# Mutations in a minibinder designed against restriction endonuclease subunit S

Target (restriction endonuclease subunit S from the Terrabacteria group, possibly a single domain): LKKYKKGLCNFMFEDAKNSDIHLYDLVENNPSQLLTKDIDKNVGPYPVYDATGKVFKNVNFYQQVQDSVSIIKYGSGCGRTFVSRGYHSILGTMTDLIPLNNDDVPFIYAFTLSRMFRKIVKKYTEIGTTPNLYYSDYSNASIPLKSLSNKEKISKIIVNIEEKEYALEEQLTQLNNLKKHLLNSLFI

Starting binder (90 residues): PPYPPGGLTPFQRRRNSPEGRRDLRRRQRRVRRRVEESSGSASSLDRHFSRVLSLLLEWLENGGEDPNDPIYQAFLREPREYQRRFRAAQ

This is the structural model for those sequences.
């Protein structure tokens, strides 16, 4: 399913026609400067996400109140993206891309999975420097007009795939737990 | 203090300002105009692309797990047709 998602995003965003609509036309960059010292003594209901896309800590403050596409700015995961949801914060290793129309978060996320976007990331993370990815490195990426004309369909498609991927991961987790239980029972 | 408990976020403040509202309208208008201009010259390839997305979405909304689903089988055929037309248009 993960391979299928990548191939589909490549299809949805490949276009031989030039486009003068860029990523910076659709989103606003919101970098995080959150340090671990800002959260060590803070406890609350709002997640802080780390570079794995998982909750690092829960705190009583937030940087955002709407969904965003979070992107890693440096390190081994440089250029990887995930969707951060609702009231949340991200560590300073990342930035939040917030679509000016929040309904477009799935569309922007799907774009970041495309070959077009991945080529830009590869260009700036393999050129012999400390791997850093600045917003200016990718904000000028062109968005195909055919994709924009079908933005709502693309958004629904990626949401559906993400929901199925989550459901399969839950089923696999339950199956693996059952297998471990059976194996332990057989070794008694 | 780095973050606003209970108040507007910096993003919200920028977007709610008069400058932010004007910028939002300008960007939305520009994108809408460009999409409308493209639609006025839409090719059969562009319509085919849209149909492929519609078929895929229908298959996904109907469960998206049965490879024998007639909608899924139609989707497999539509991408091949799209690729053939795309190459012919080059």
């Amino acid at each position: 399913l993960k391979k299928y998602k990548k191939g589909l995003c490549n299809f949805m965003f490949e276009d031989a026609k030039n486009s003068d609509i860029h990523l910076y036309d659709l989103v606003e960059n919101n970098p995080s400067q959150l340090l671990t010292k800002d959260i060590d003594k803070n406890v609350g209901p709002y997640p802080v996400y780390d570079a794995t896309g998982k909750v690092f800590k829960n705190v009583n403050f937030y940087q955002q109140v709407q969904d965003s596409v979070s992107i890693i700015k440096y390190g081994s995961g440089c250029g990887r993206t995930f969707v951060s949801r609702g009231y949340h914060s991200i560590l300073g290793t990342m930035t939040d891309l917030i679509p000016l129309n929040n309904d477009d978060v799935p569309f922007i996320y799907a774009f970041t999975l495309s070959r077009m976007f991945r080529k830009i990331v590869k260009k700036y993370t393999e050129i012999g420097t400390t791997p850093n990815l600045y917003y200016s490195d990718y904000s000028n990426a062109s968005i195909p007009l055919k994709s924009l004309s079908n933005k709502e369909k693309i958004s629904k498609i990626i949401v559906n795939i993400e929901e199925k991927e989550y459901a399969l991961e839950e089923q696999l987790t339950q199956l693996n737990n059952l297998k471990k239980h059976l194996l332990n029972s057989l070794f008694i | 203090p780095p973050y606003p408990p209970g108040g507007l976020t910096p993003f919200q403040r920028r977007r709610n300002s008069p400058e932010g509202r004007r910028d939002l309208r300008r960007r939305q208008r520009r994108v809408r105009r460009r999409v409308e201009e493209s639609s006025g010259s839409a090719s059969s390839l562009d319509r085919h692309f849209s149909r492929v997305l519609s078929l895929l979405l229908e298959w996904l909304e109907n469960g998206g797990e049965d490879p024998n689903d007639p909608i899924y089988q139609a989707f497999l055929r539509e991408p091949r047709e799209y690729q053939r037309r795309f190459r012919a248009a080059q």

Binder helix 3 lays F49, L53, L56, L57 and L60 along a largely hydrophobic target surface that includes L8, F11, M12, I154, I157 and I161. Helices 1 and 2 bring arginines to target D20, D25 and E28, helix 4 reaches target F11 and A16, and the N-terminal loop meets target Y62 and Q63. All structures and binding effects here are computed, not measured.

## 1. P4A and E65K

These two loop mutations score above the starting binder and are carried forward in the parent sequence. Neither A4 nor K65 holds a steady target contact, and binder G6 loses its backbone hydrogen bond to target Y62. The contacts do not explain the gain.

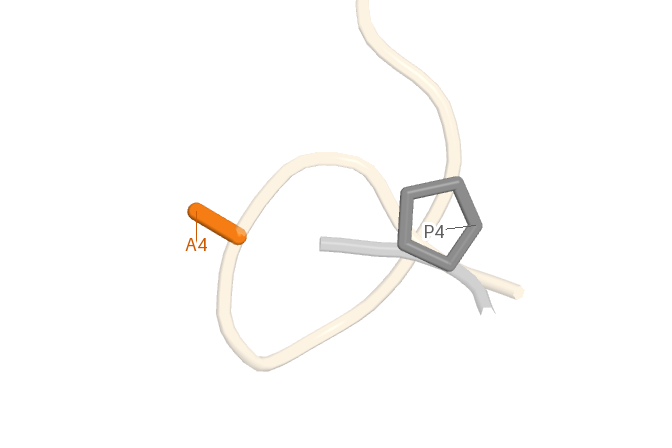
P4A, with the old binder overlaid on the new pose, the old side chain gray and the new one orange; target residues, blue in close-ups, are too distant to appear. Here and below, any dashes link polar atoms that lie close in one sampled model; only those that persist from model to model count as bonds in the text.

## 2. L24Y and F49V

With L24Y in helix 2 and F49V in helix 3, the modelled interaction gets weaker. Y24 rests on target L100, as leucine did. V49 keeps target F11 and K146 but loses M12 and N150, suggesting that valine is too short to fill the ring's space.

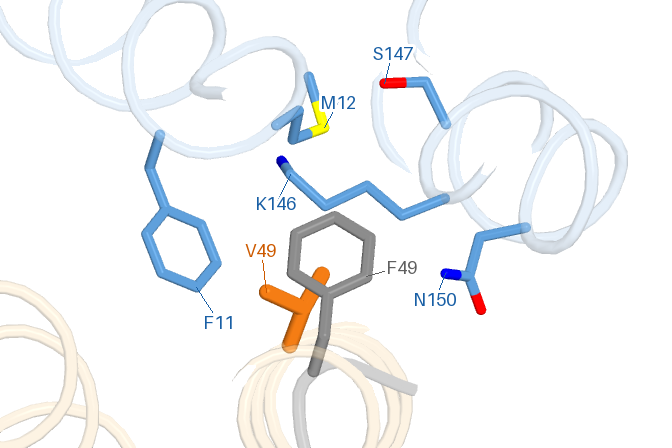
F49V beside target F11, M12, K146, S147 and N150.

## 3. S38H and S39P

This pair in helix 2 scores below the parent sequence. H38 retains serine's contact with target L145, while P39 gives up a marginal one with target S149. So small a contact change explains little, though proline lacks a backbone NH and may disturb the helix.

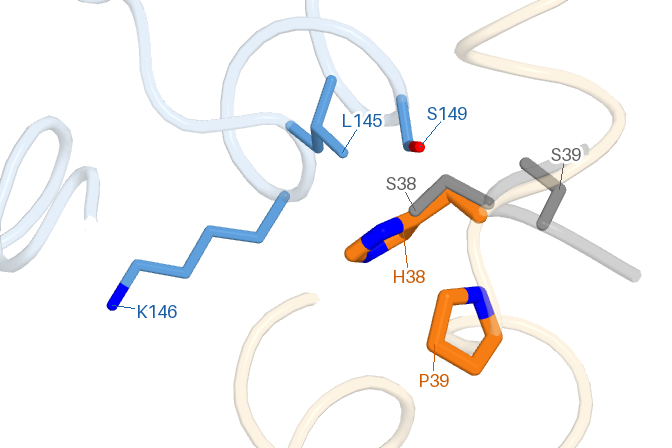
S38H and S39P near target L145, K146 and S149.

## 4. L24D and F49I

Together, L24D and F49I are predicted to be severely damaging. D24 replaces packing against target L100 with a negative charge near target E28, and binder R15 loses its salt bridge to that glutamate. I49, like valine, misses target M12 and N150. Charge repulsion plausibly compounds the poorer packing.

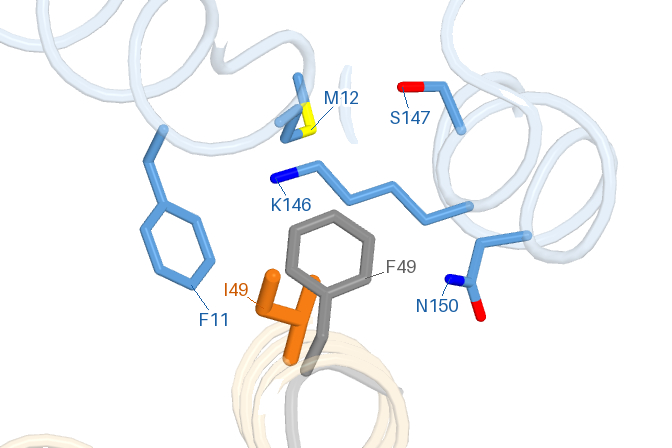
F49I beside target F11, M12, K146, S147 and N150.

## 5. V31I and L56M

V31I in helix 2 and L56M in helix 3 score level with the parent sequence, which is retained. I31 keeps target L26 but loses I21; M56 keeps target L8 and I157 and adds F11. Both remain hydrophobic, which probably suits these nonpolar neighbors.

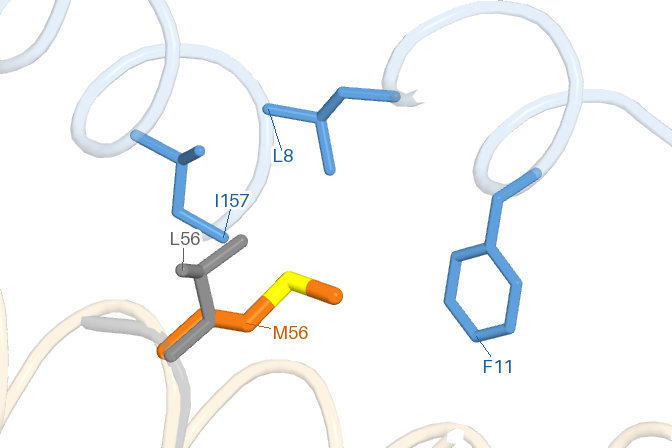
L56M with target L8, F11 and I157.

## 6. P2A and Q83T

The combination of P2A in the N-terminal loop and Q83T in helix 4 is predicted to be tolerated, without gain, and is not adopted. A2 settles against target F61, which proline only grazed, and position 83 stays at the fringe of target F11. Binder G6 regains its bond to target Y62 with no evident benefit.

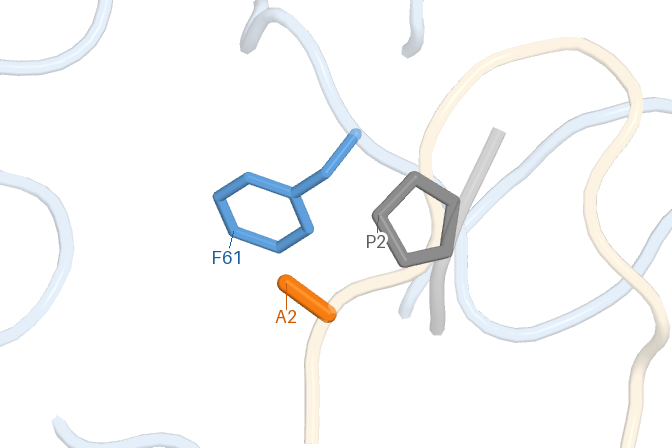
P2A near target F61, with the old binder overlaid on the new pose.

## 7. F49M and F86N

A binder carrying F49M and F86N is much less likely to bind, by the model. M49 keeps target M12 but trades F11, K146 and N150 for K153 and I157, and binder S50 loses its hydrogen bond to target N150. In helix 4, N86 lacks the ring's contacts with target E14 and D15. Losing either aromatic side chain could contribute.

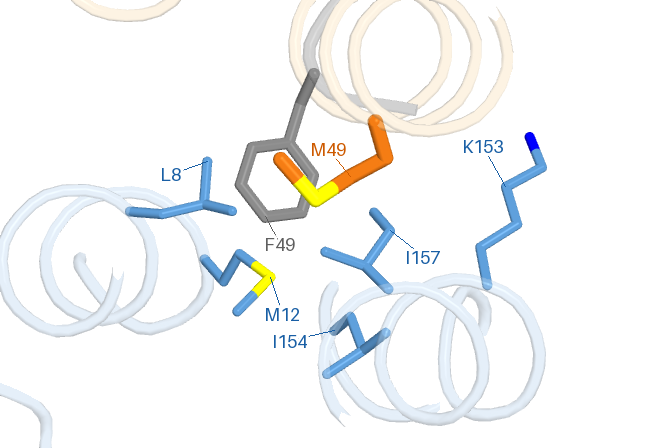
F49M among target L8, M12, K153, I154 and I157, with the old binder overlaid on the new pose.

## 8. F49W and L53M

These helix 3 mutations score below the parent sequence. W49 preserves phenylalanine's contacts and adds a hydrogen bond to the backbone of target F11. M53, however, touches target F11 and M12 while losing N150, K153, I154 and I157, and binder S50 loses hydrogen bonds to target N150 and K153. The cost may lie in these neighboring losses, whichever mutation causes them.

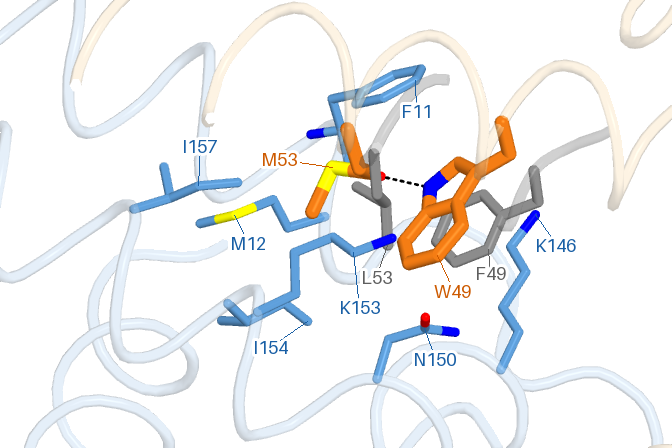
F49W and L53M with target F11, M12, K146, N150, K153, I154 and I157.

## 9. F49H and F86D

The modelled interaction weakens with F49H and F86D. The pose shifts, and H49 bonds to the backbone of target F11 but loses N150. D86 makes no steady contact; a carboxylate is probably a poor replacement for a ring that lay against acidic target E14 and D15.

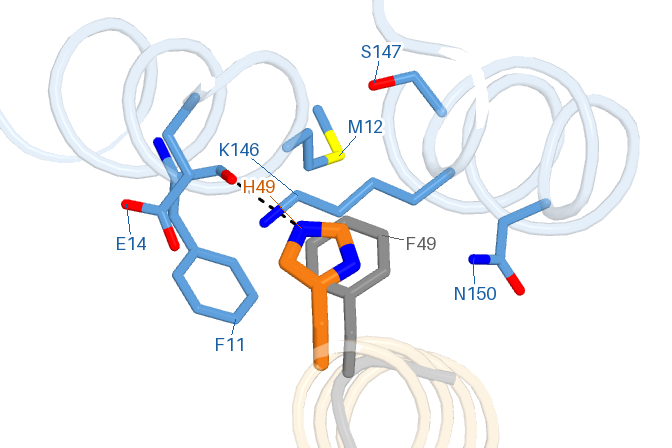
F49H beside target F11, M12, E14, K146, S147 and N150.

## 10. P1R and L53F

P1R at the N-terminus and L53F in helix 3 are jointly predicted to be damaging. Position 1 stays clear of the target. F53 keeps all of leucine's partners and adds target F11, yet binder L60 loses target I161 and binder F86 loses target E14. The bulkier ring may loosen packing elsewhere.

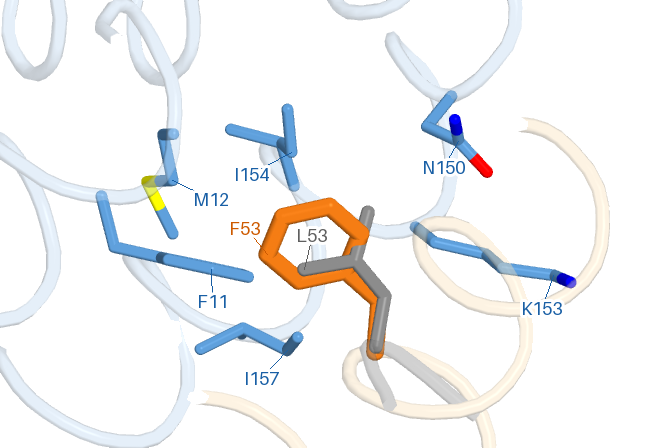
L53F among target F11, M12, N150, K153, I154 and I157.

## 11. L56P and L57S

With these adjacent helix 3 mutations, the design is less likely to bind, by the model. P56 still contacts target L8 and I157, but S57 loses target K156 and I157 and merely brushes N160. Binder L60 also loses target I157. Reduced hydrophobic cover and helix strain from proline are both plausible causes.

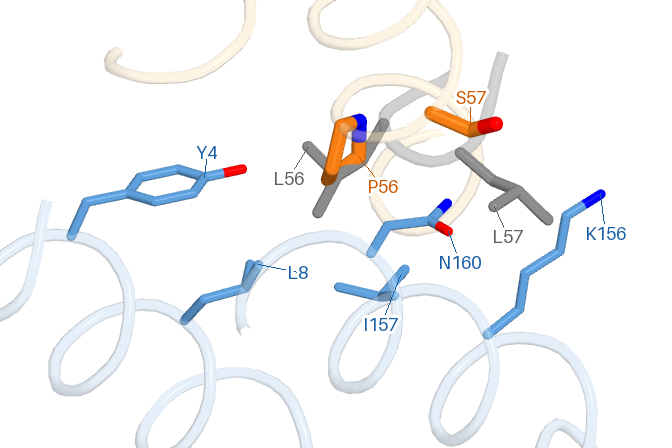
L56P and L57S near target Y4, L8, K156, I157 and N160.

## 12. F49T and L60S

F49T and L60S, both in helix 3, score far below the parent sequence. T49 only skims target F11 and K146. S60 hydrogen-bonds to target N160 but loses I157, I161 and K164, while binder L53 and L56 also leave target I157. Small polar side chains apparently cannot replace the packing at both ends of this stretch.

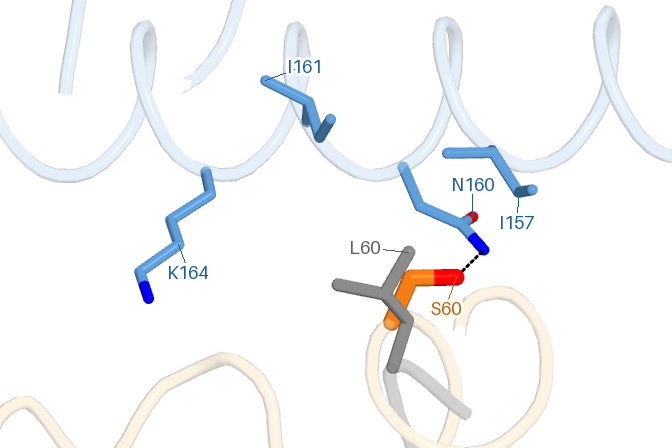
L60S with target I157, N160, I161 and K164.

## 13. Y3F and Q90S

These mutations in the terminal loops leave the modelled interaction about unchanged and are not kept. Position 3 moves its packing from target Q63 to Y62, and position 90 swaps a glancing contact with target K17 for one with A16. Neither the tyrosine hydroxyl nor the glutamine seems essential.

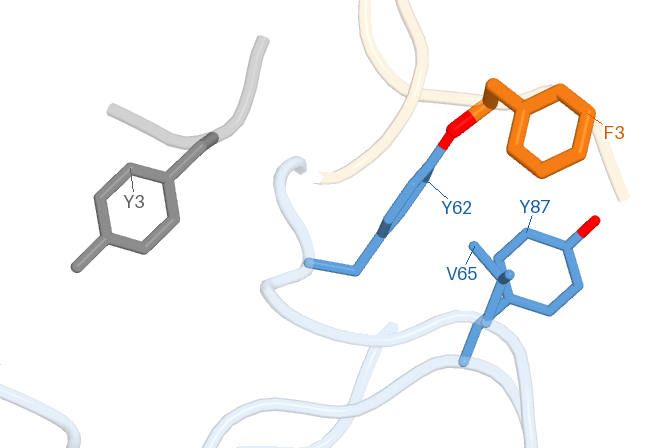
Y3F near target Y62, V65 and Y87, with the old binder overlaid on the new pose.

## 14. P5V and P79A

P5V in the N-terminal loop and P79A in helix 4 are predicted to be advantageous, and both join the parent sequence. Neither proline held a steady contact. V5 lightly touches target N60, F61 and Y62, while binder A4 now packs against target Y62 and forms a backbone-to-backbone hydrogen bond with it; the G6 bond also returns. A79 contacts target F11. Removing prolines may let the loop fit more closely and the helix form more regularly, but the two effects cannot be separated.

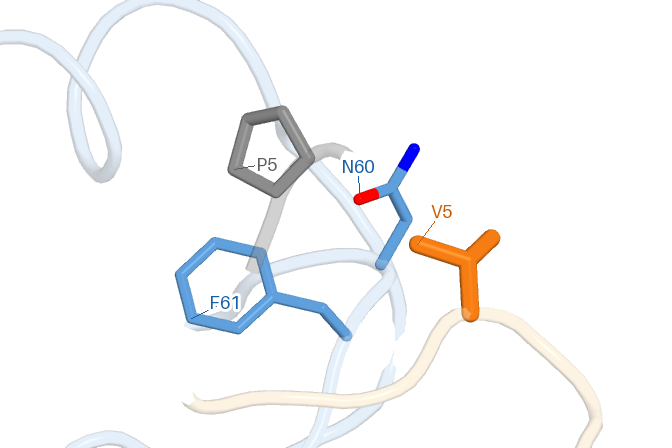
P5V near target N60 and F61, with the old binder overlaid on the new pose.

## 15. E61H and F86L

E61H in helix 3 and F86L in helix 4 score about the same as the updated parent sequence, which stays in place. Position 61 remains peripheral, near target N160. L86 keeps target E14 but loses D15 and A16, suggesting that a smaller hydrophobic residue can suffice here.

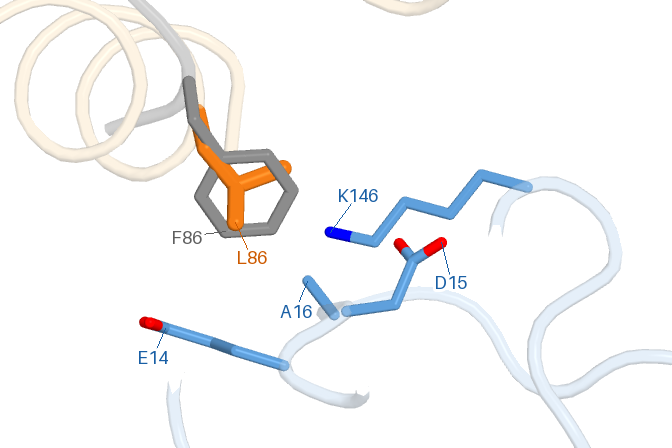
F86L beside target E14, D15, A16 and K146.

## 16. V31I and S54G

This pair, in helices 2 and 3, is predicted to be neutral and is not adopted. I31 adds target I21 to its contact with L26. G54 loses serine's hydrogen bond to target K153, and binder A79 leaves target F11. These changes may be individually minor or may cancel.

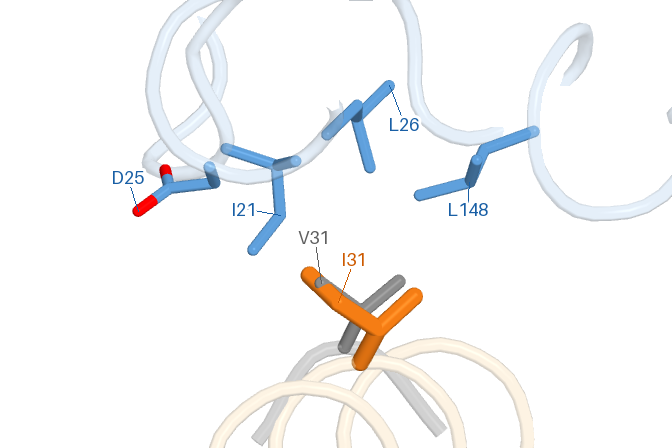
V31I with target I21, D25, L26 and L148.

## Final design and target preferences

The best design carries P4A, P5V, E65K and P79A. It scores far above the starting binder, and its interface is predicted with confidence.

Final binder: PPYAVGGLTPFQRRRNSPEGRRDLRRRQRRVRRRVEESSGSASSLDRHFSRVLSLLLEWLENGGKDPNDPIYQAFLREAREYQRRFRAAQ

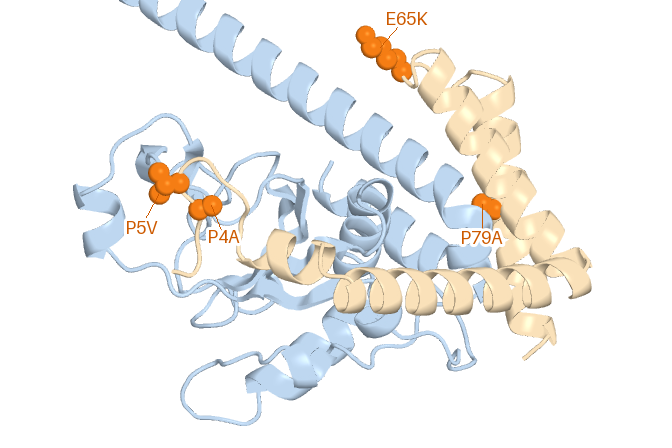
The final complex, with the target pale blue, the binder pale orange and side chains that differ from the start as orange spheres.

Because mutations come in pairs, preferences at single positions are inferences. The predictions favor a hydrophobic face on binder helix 3: phenylalanine at 49 against target F11 and M12, leucine at 53 against target M12, I154 and I157, leucine or methionine at 56, and leucines at 57 and 60 covering target I157. Every design that replaces F49 or L53 scores lower, even with added contacts.

Around that face, the favored designs keep binder S50 bonded to target N150 and K153, arginines at 15, 27, 30 and 34 facing target E28, D25 and D20, valine or isoleucine at 31, and phenylalanine or leucine at 86. They also replace the prolines at 4, 5 and 79, with the N-terminal backbone bonding to target Y62. The predictions argue against new prolines in helices 2 and 3, small polar residues on the hydrophobic face, polar residues at 86, and a negative charge at 24 beside target E28.